Q: What is the target, and where does the binder sit?

A: It is coenzyme PQQ synthesis protein D (PqqD) from Streptomyces. The binder, a nanobody, sits where a strand edge meets a helical surface. All structures and binding outcomes here are computational estimates, not measurements.

Q: The target sequence is: MAFRLHRHVTAVTTDTGMVILDERTGGYFELNGTGSATLTALLNGASQEEAVHRLTAGTDATPAQAAADVNAFLADLARRGLGSLA

The starting nanobody is: QVQLVESGGGLVQAEGSLRLSCLVSGDVPSLDGIGWYRQAPGKQREFVARIGTLDLISYADSVRGRFTISKDNSKKTLYLQMGSLQPEDTAVYYCRLESERTYWGQGTQVTVSS

Computed backbone of the complex, before any changes:
Amino acid sequence: MAFRLHRHVTAVTTDTGMVILDERTGGYFELNGTGSATLTALLNGASQEEAVHRLTAGTDATPAQAAADVNAFLADLARRGLGSLA
Amino acid sequence: QVQLVESGGGLVQAEGSLRLSCLVSGDVPSLDGIGWYRQAPGKQREFVARIGTLDLISYADSVRGRFTISKDNSKKTLYLQMGSLQPEDTAVYYCRLESERTYWGQGTQVTVSS
Repeated sequence: MAFRLHRHVTAVTTDTGMVILDERTGGYFELNGTGSATLTALLNGASQEEAVHRLTAGTDATPAQAAADVNAFLADLARRGLGSLA
Repeated sequence: QVQLVESGGGLVQAEGSLRLSCLVSGDVPSLDGIGWYRQAPGKQREFVARIGTLDLISYADSVRGRFTISKDNSKKTLYLQMGSLQPEDTAVYYCRLESERTYWGQGTQVTVSS
């Protein structure tokens, strides 16, 4: 199961992380640190399980906490109309 | 019990800066979903900025580039650095936390004179 941004949503890598622009609504979002790394991995084809593993390896989070964070993060993106699982 | 207390408001001239703080007291699982809203006289309360899970930050279009939201988890404090202030930014600014329920602060007045 892969996460994808919607067609009118663009992610642009920056020096400090990532910017997400929703061209349909004008919504503007910023990510840095683990958030930008997590989304970048998912957009490059990583599964949720792979994203959880990367988050666990890159932080002090337990696997259970990392899974909850990835799930909540994806839910937040979906709620804002930025993307969905495909 | 959870309480949100805003501070840092005041009177400032146009093009000036202010830094708002919101101290969260009580037991909350996280500050994910915390943010700022504002209400000008005669207007509806409007979104300003929010920090979500994995620090997904969003801004209202009207403040993008001028305001910066941040938080300090160890101090349980949310910040709003406001720059390039204009009279249209005059409002009561409220801290909001999305947790098991929605919590609001009592607000802090920001007044920008020309």

Numbering each chain sequentially, what touches what?

A: The binder mainly uses CDR2. Its Ile57 and Tyr59 form backbone hydrogen bonds with target Glu30 and Tyr28. Its Thr53, Leu54 and Leu56 meet the helices and adjoining strand, while its Arg50 forms a salt bridge with target Asp76.

Q: Taking that as the working design, what do T53I, L56V and Y59R do?

A: The variant is predicted to bind far more weakly. Binder Leu56 lay against target Phe29, Leu31 and Leu77, and Tyr59 against target Tyr28. Shortening one and removing the other's ring may loosen that packing, but no reliable pose emerges to show it.

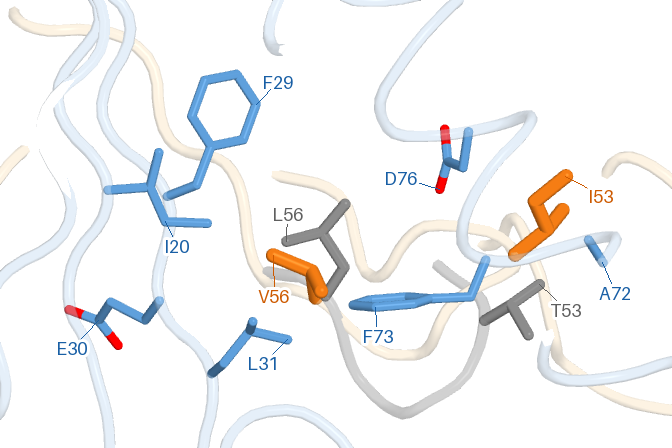
T53I and L56V overlaid on the earlier pose near target Phe29, Leu31 and Phe73, with old side chains gray, new ones orange and target residues blue. Dashes in these pictures mark polar contacts in a single prediction; a bond that most other predictions lack is treated as absent in the text.

Q: What about R50Y with L56I?

A: Predicted affinity is much lower, and the binder's placement is uncertain. Tyrosine cannot keep the salt bridge to target Asp76, and isoleucine branches closer to the backbone than leucine. Either could matter.

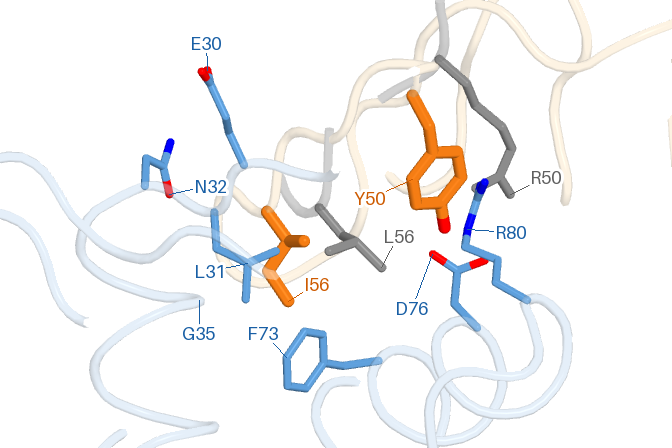
R50Y and L56I beside target Leu31, Asp76 and Arg80.

Q: And R50Y with T53V and I57R?

A: This step is predicted to be neutral, so the starting design stays. Binder Tyr50 hydrogen-bonds to target Asp76, Val53 keeps threonine's contacts, and Arg57 retains the backbone bond. Target Tyr28 gains a hydrogen bond from binder Ser58 but loses packing from Tyr59. Tolerance of R50Y here casts suspicion on L56I in the previous step.

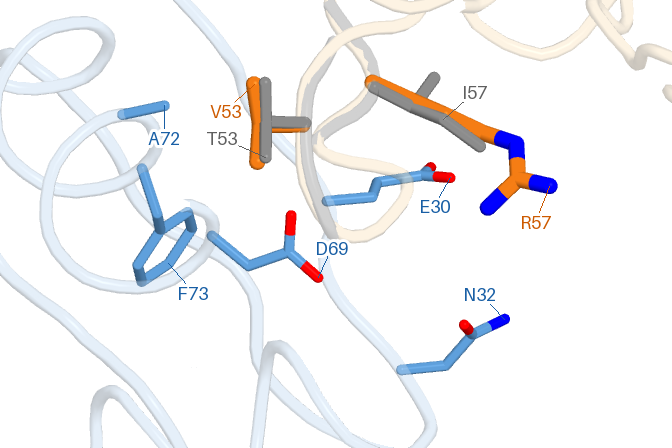
T53V and I57R with target Glu30, Asp69 and Phe73.

Q: How do R50H, G52L and T53L fare?

A: They are predicted to be strongly deleterious, with no dependable pose. Binder Gly52 only grazed target Asp76, and a leucine there may crowd the loop, though the edits cannot be separated.

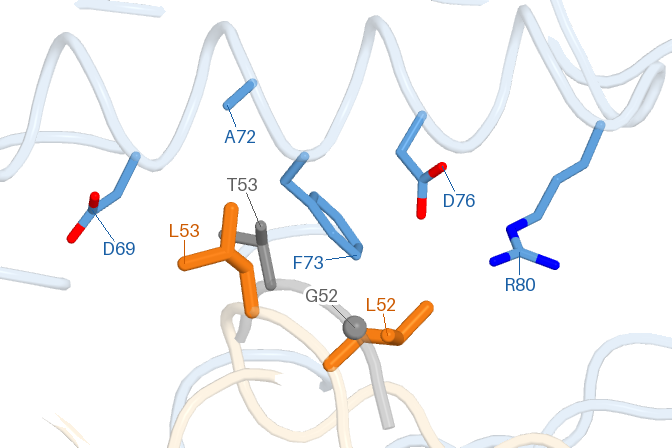
G52L and T53L near target Asp69, Phe73 and Asp76.

Q: What happens with T53L, L54Y and I57K?

A: This variant is predicted to bind more tightly and becomes the working design. Binder Leu54 touched target Gly35, Thr38, Asp69 and Phe73. Tyr54 instead rests on target Thr34, Gly35 and Phe73 and adds a backbone hydrogen bond to target Asn32, which binder Asp55 now touches too. Binder Leu53 contacts only target Asp69, Lys57 keeps the backbone bond, and Tyr59 loses its packing. The new backbone pairing plausibly helps, but no edit is isolated.

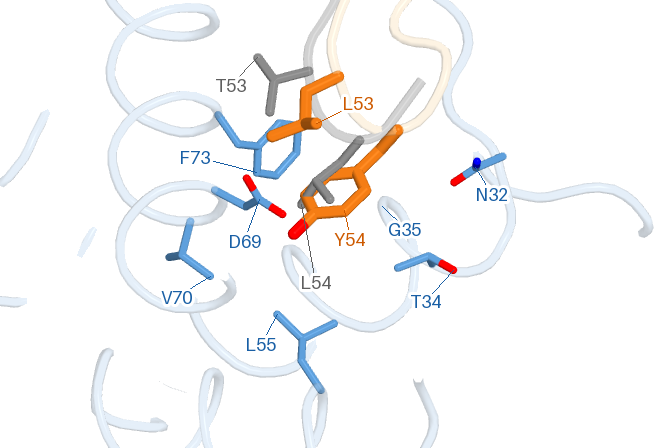
T53L and L54Y with target Asn32, Thr34, Gly35 and Phe73.

Q: From there, what do R50L, L53K and K57N give?

A: Much lower predicted affinity. In the working design, binder Arg50 leans on target Arg80, without its earlier salt bridge, and Leu53 on target Asp69. Lysine might seem to suit that aspartate, but the variant has no trustworthy pose to explain the loss.

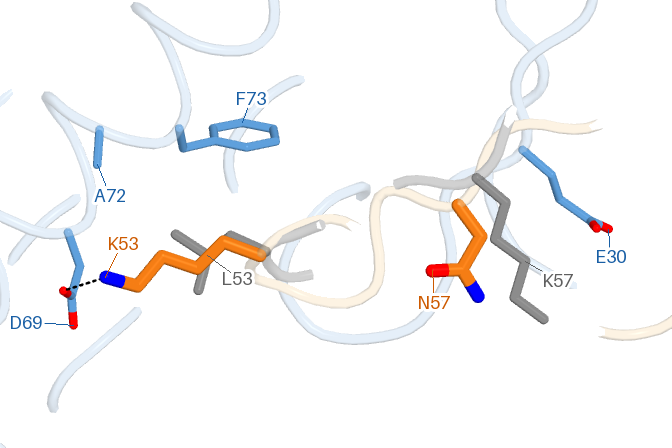
L53K and K57N near target Glu30 and Asp69.

Q: And R50G, G52Y and S58T?

A: Binding is predicted to be far weaker, and the pose is unresolved. Glycine removes the side chain that met target Arg80, tyrosine adds bulk to the loop, and threonine adds a branch beside target Phe29. Any could contribute.

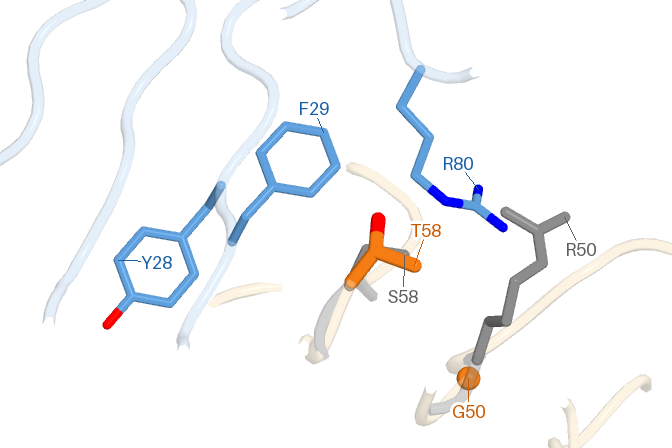
R50G and S58T with target Tyr28, Phe29 and Arg80.

Q: What about L53T with S58G?

A: The pair is predicted to be strongly deleterious. Binder Thr53 touches target Phe73 as well as Asp69, and binder Tyr54 also reaches that aspartate. However, binder Gly58 only brushes target Phe29, where serine sat snugly. Losing that support, or loosening the backbone, may outweigh the added contacts.

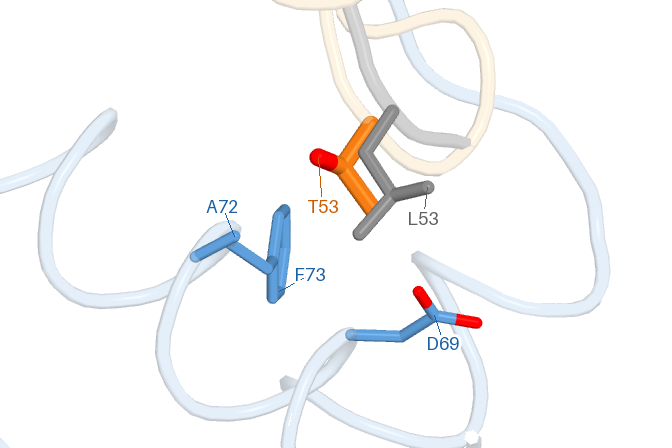
L53T beside target Asp69, Ala72 and Phe73.

Q: How about G52L and L53P?

A: Predicted affinity falls sharply, with no settled placement. Binder Gly52 had no stable target contact, so replacing it may upset the loop's shape, as may a rigid proline next door.

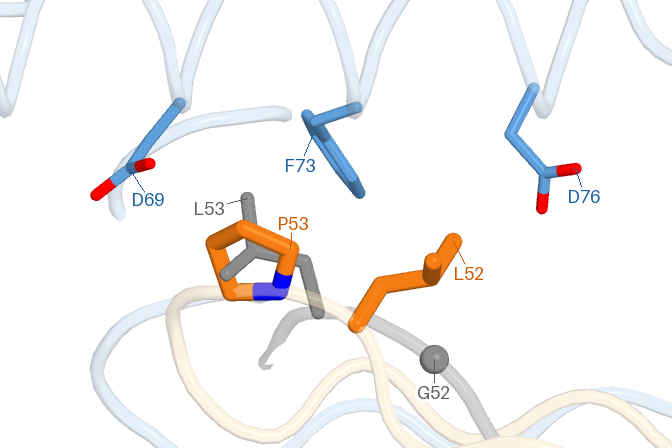
G52L and L53P near target Asp69, Phe73 and Asp76.

Q: What do R50D and L56S do?

A: The variant is predicted to bind much more weakly. Binder Asp50 turns a like-charge encounter with target Arg80 into a salt bridge. But binder Leu56 nestled among target Phe29, Leu31, Asp76 and Leu77, and small, polar serine hardly reaches the surface. The lost hydrophobic packing probably costs more than the charge pair returns.

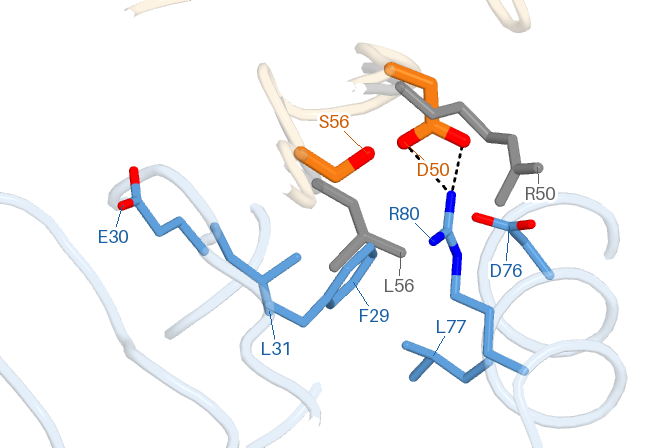
R50D and L56S with target Phe29, Leu31, Leu77 and Arg80.

Q: And Y54R, L56F and S58N?

A: They are predicted to be highly deleterious. All replace binder residues that lay against target Phe73 or Phe29. Added charge or bulk may fit these nonpolar surfaces poorly, but the new contacts are uncertain.

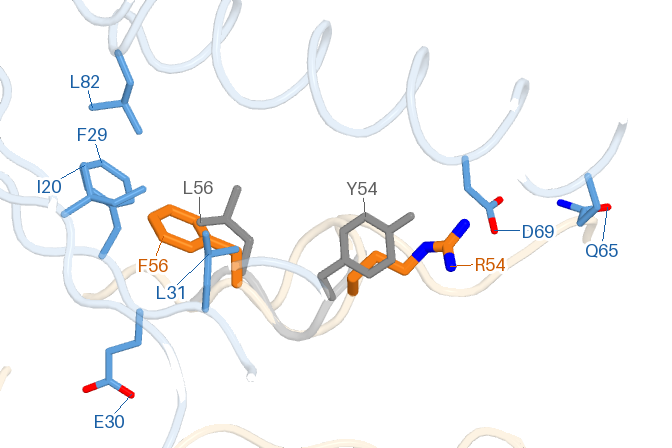
Y54R and L56F overlaid on the earlier pose near target Phe29, Leu31 and Asp69.

Q: What about L56R with E98I?

A: Predicted affinity is far lower, without a reliable pose. Binder Glu98, in CDR3, had no lasting target contact, so the likelier cause is putting a charge into the largely hydrophobic seat of binder Leu56.

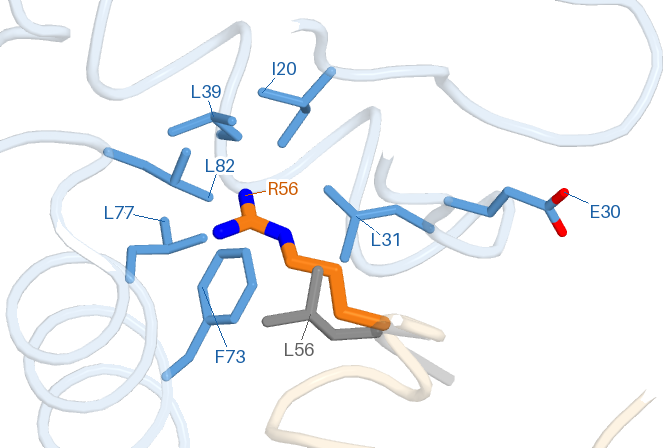
L56R overlaid on the earlier pose among target Leu31, Phe73 and Leu77.

Q: How do D55G and K57R fare?

A: Binding is predicted to be much weaker, and placement is unclear. Arginine at binder position 57 was tolerated in an earlier combination, which points toward D55G. Glycine may give up the contact with target Asn32 and make the loop too flexible.

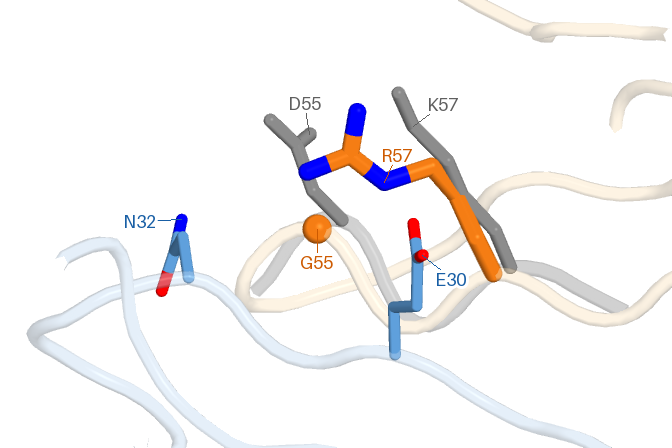
D55G and K57R beside target Glu30 and Asn32.

Q: And L53I, L56M and Y59F?

A: Predicted affinity is lower, though the drop is less severe. Binder Ile53 gains target Phe73, while Met56 keeps leucine's hydrophobic partners but loses target Asp76. Binder Phe59 makes no steady contact, and Arg50 no longer rests on target Arg80. These shifts do not single out a cause.

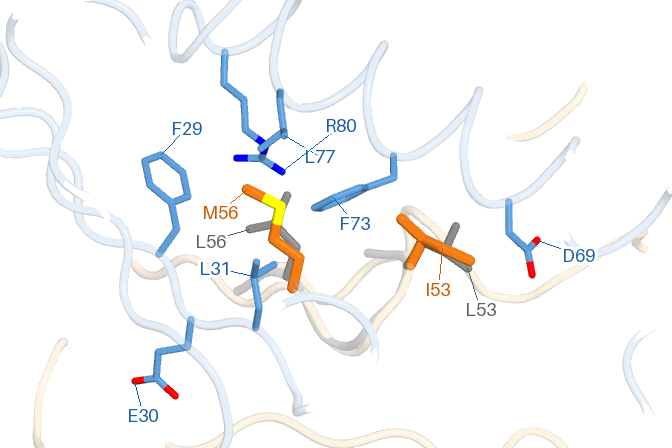
L53I and L56M with target Phe29, Leu31, Phe73 and Leu77.

Q: What happens with Y54L and L56F?

A: The pair is predicted to be strongly deleterious, leaving no credible pose. Binder position 54 loses its ring beside target Gly35 and Phe73, while phenylalanine may be too bulky for binder position 56.

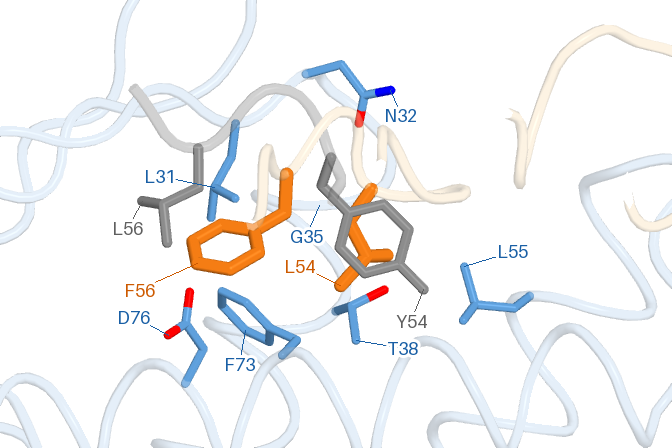
Y54L and L56F near target Leu31, Gly35 and Phe73.

Q: What about G52I, L53N and L56W?

A: This variant is predicted to bind far more weakly and cannot be placed with confidence. Tryptophan may overfill the space by target Leu31 and Leu77, and replacing binder Gly52 may distort the loop.

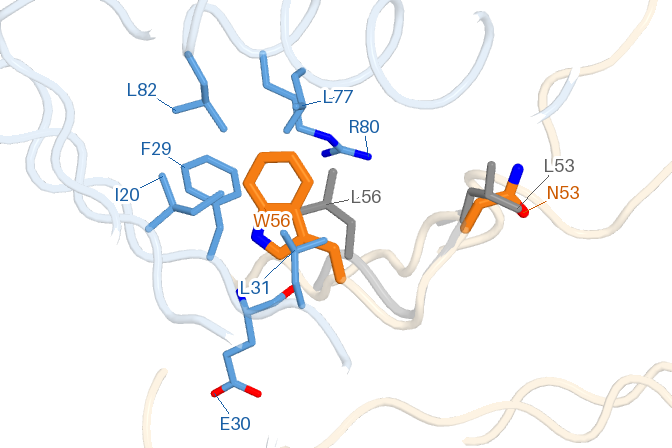
L53N and L56W overlaid on the earlier pose near target Phe29, Leu31 and Leu77.

Q: And Y54L, K57I and S58I?

A: Predicted affinity is much lower, with the pose in doubt. Binder Leu54 and Ile57 restore starting residues, possibly undoing the earlier gain, and Ile58 may crowd target Phe29.

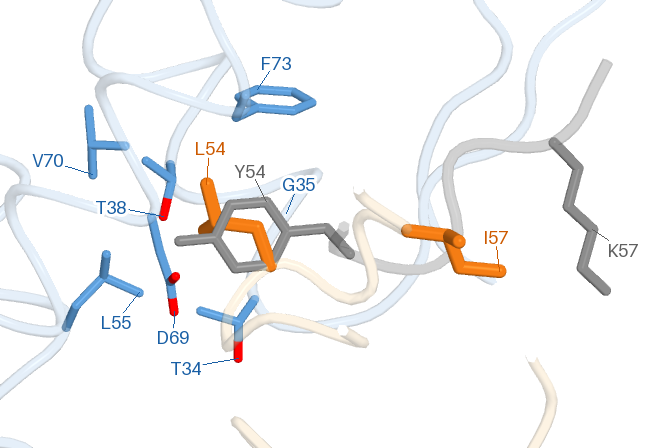
Y54L and K57I with target Gly35, Thr38 and Phe73.

Q: What do Y54W and Y59S do?

A: They are predicted to be beneficial, and both enter the working design. Binder Trp54 keeps tyrosine's contacts, including the backbone bond to target Asn32, and also reaches target Thr38, Leu55, Asp69 and Val70. Binder position 59 only skims target Tyr28 before and after, so the gain probably comes from the larger ring filling space between the helices.

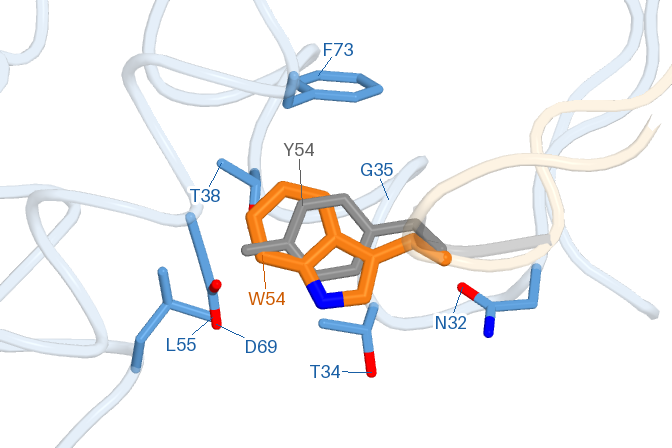
Y54W among target Asn32, Thr38, Leu55 and Phe73.

Q: How about D55N, L56G and S58D?

A: Binding is predicted to be far weaker, with no dependable pose. Glycine strips away the side chain that met target Phe29, Leu31 and Leu77, and aspartate brings charge beside that phenylalanine. Both are plausible causes.

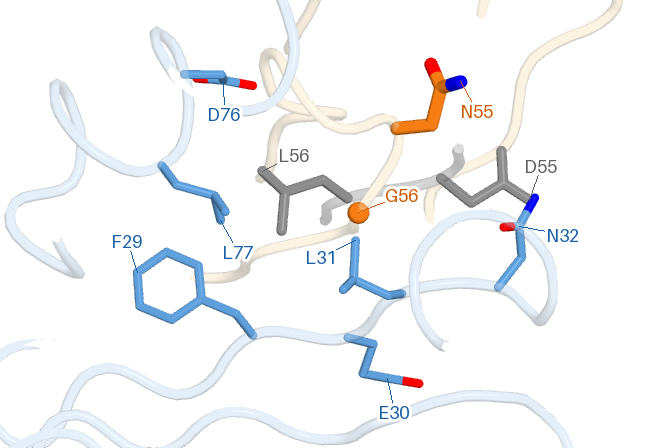
D55N and L56G overlaid on the earlier pose near target Phe29, Leu31 and Asn32.

Q: Which design is best overall?

A: The one carrying T53L, L54W, I57K and Y59S. It is predicted to bind far more tightly than the start, with moderate confidence in the modelled interface.

Its sequence is: QVQLVESGGGLVQAEGSLRLSCLVSGDVPSLDGIGWYRQAPGKQREFVARIGLWDLKSSADSVRGRFTISKDNSKKTLYLQMGSLQPEDTAVYYCRLESERTYWGQGTQVTVSS

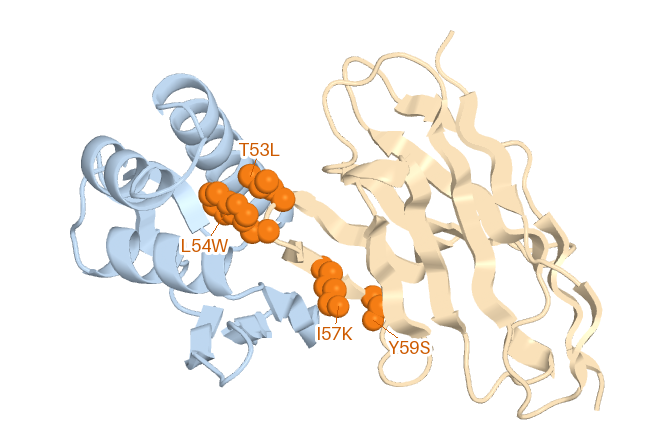
The final complex, with the target pale blue, the binder pale orange and the side chains changed from the start as orange spheres.

Q: What does this target want from a binder?

A: The predictions favor a CDR2 whose backbone pairs with target Glu30 and Asn32, anchored by a large aromatic at binder position 54, preferably tryptophan, and leucine at 56 against target Phe29, Leu31 and Leu77.

Around those anchors, they favor keeping binder Gly52, Asp55 and Ser58, although these were only ever changed alongside other residues. Binder position 57 bonds through its backbone and appears to accept isoleucine, lysine or arginine. Position 53 accommodates threonine, valine or leucine, and 59 need not be aromatic.

They disfavor combinations that add bulk at binder position 52, take the ring away from 54, or make 56 smaller, bulkier or charged. Even a new salt bridge to target Arg80 is not predicted to make up for losing that leucine.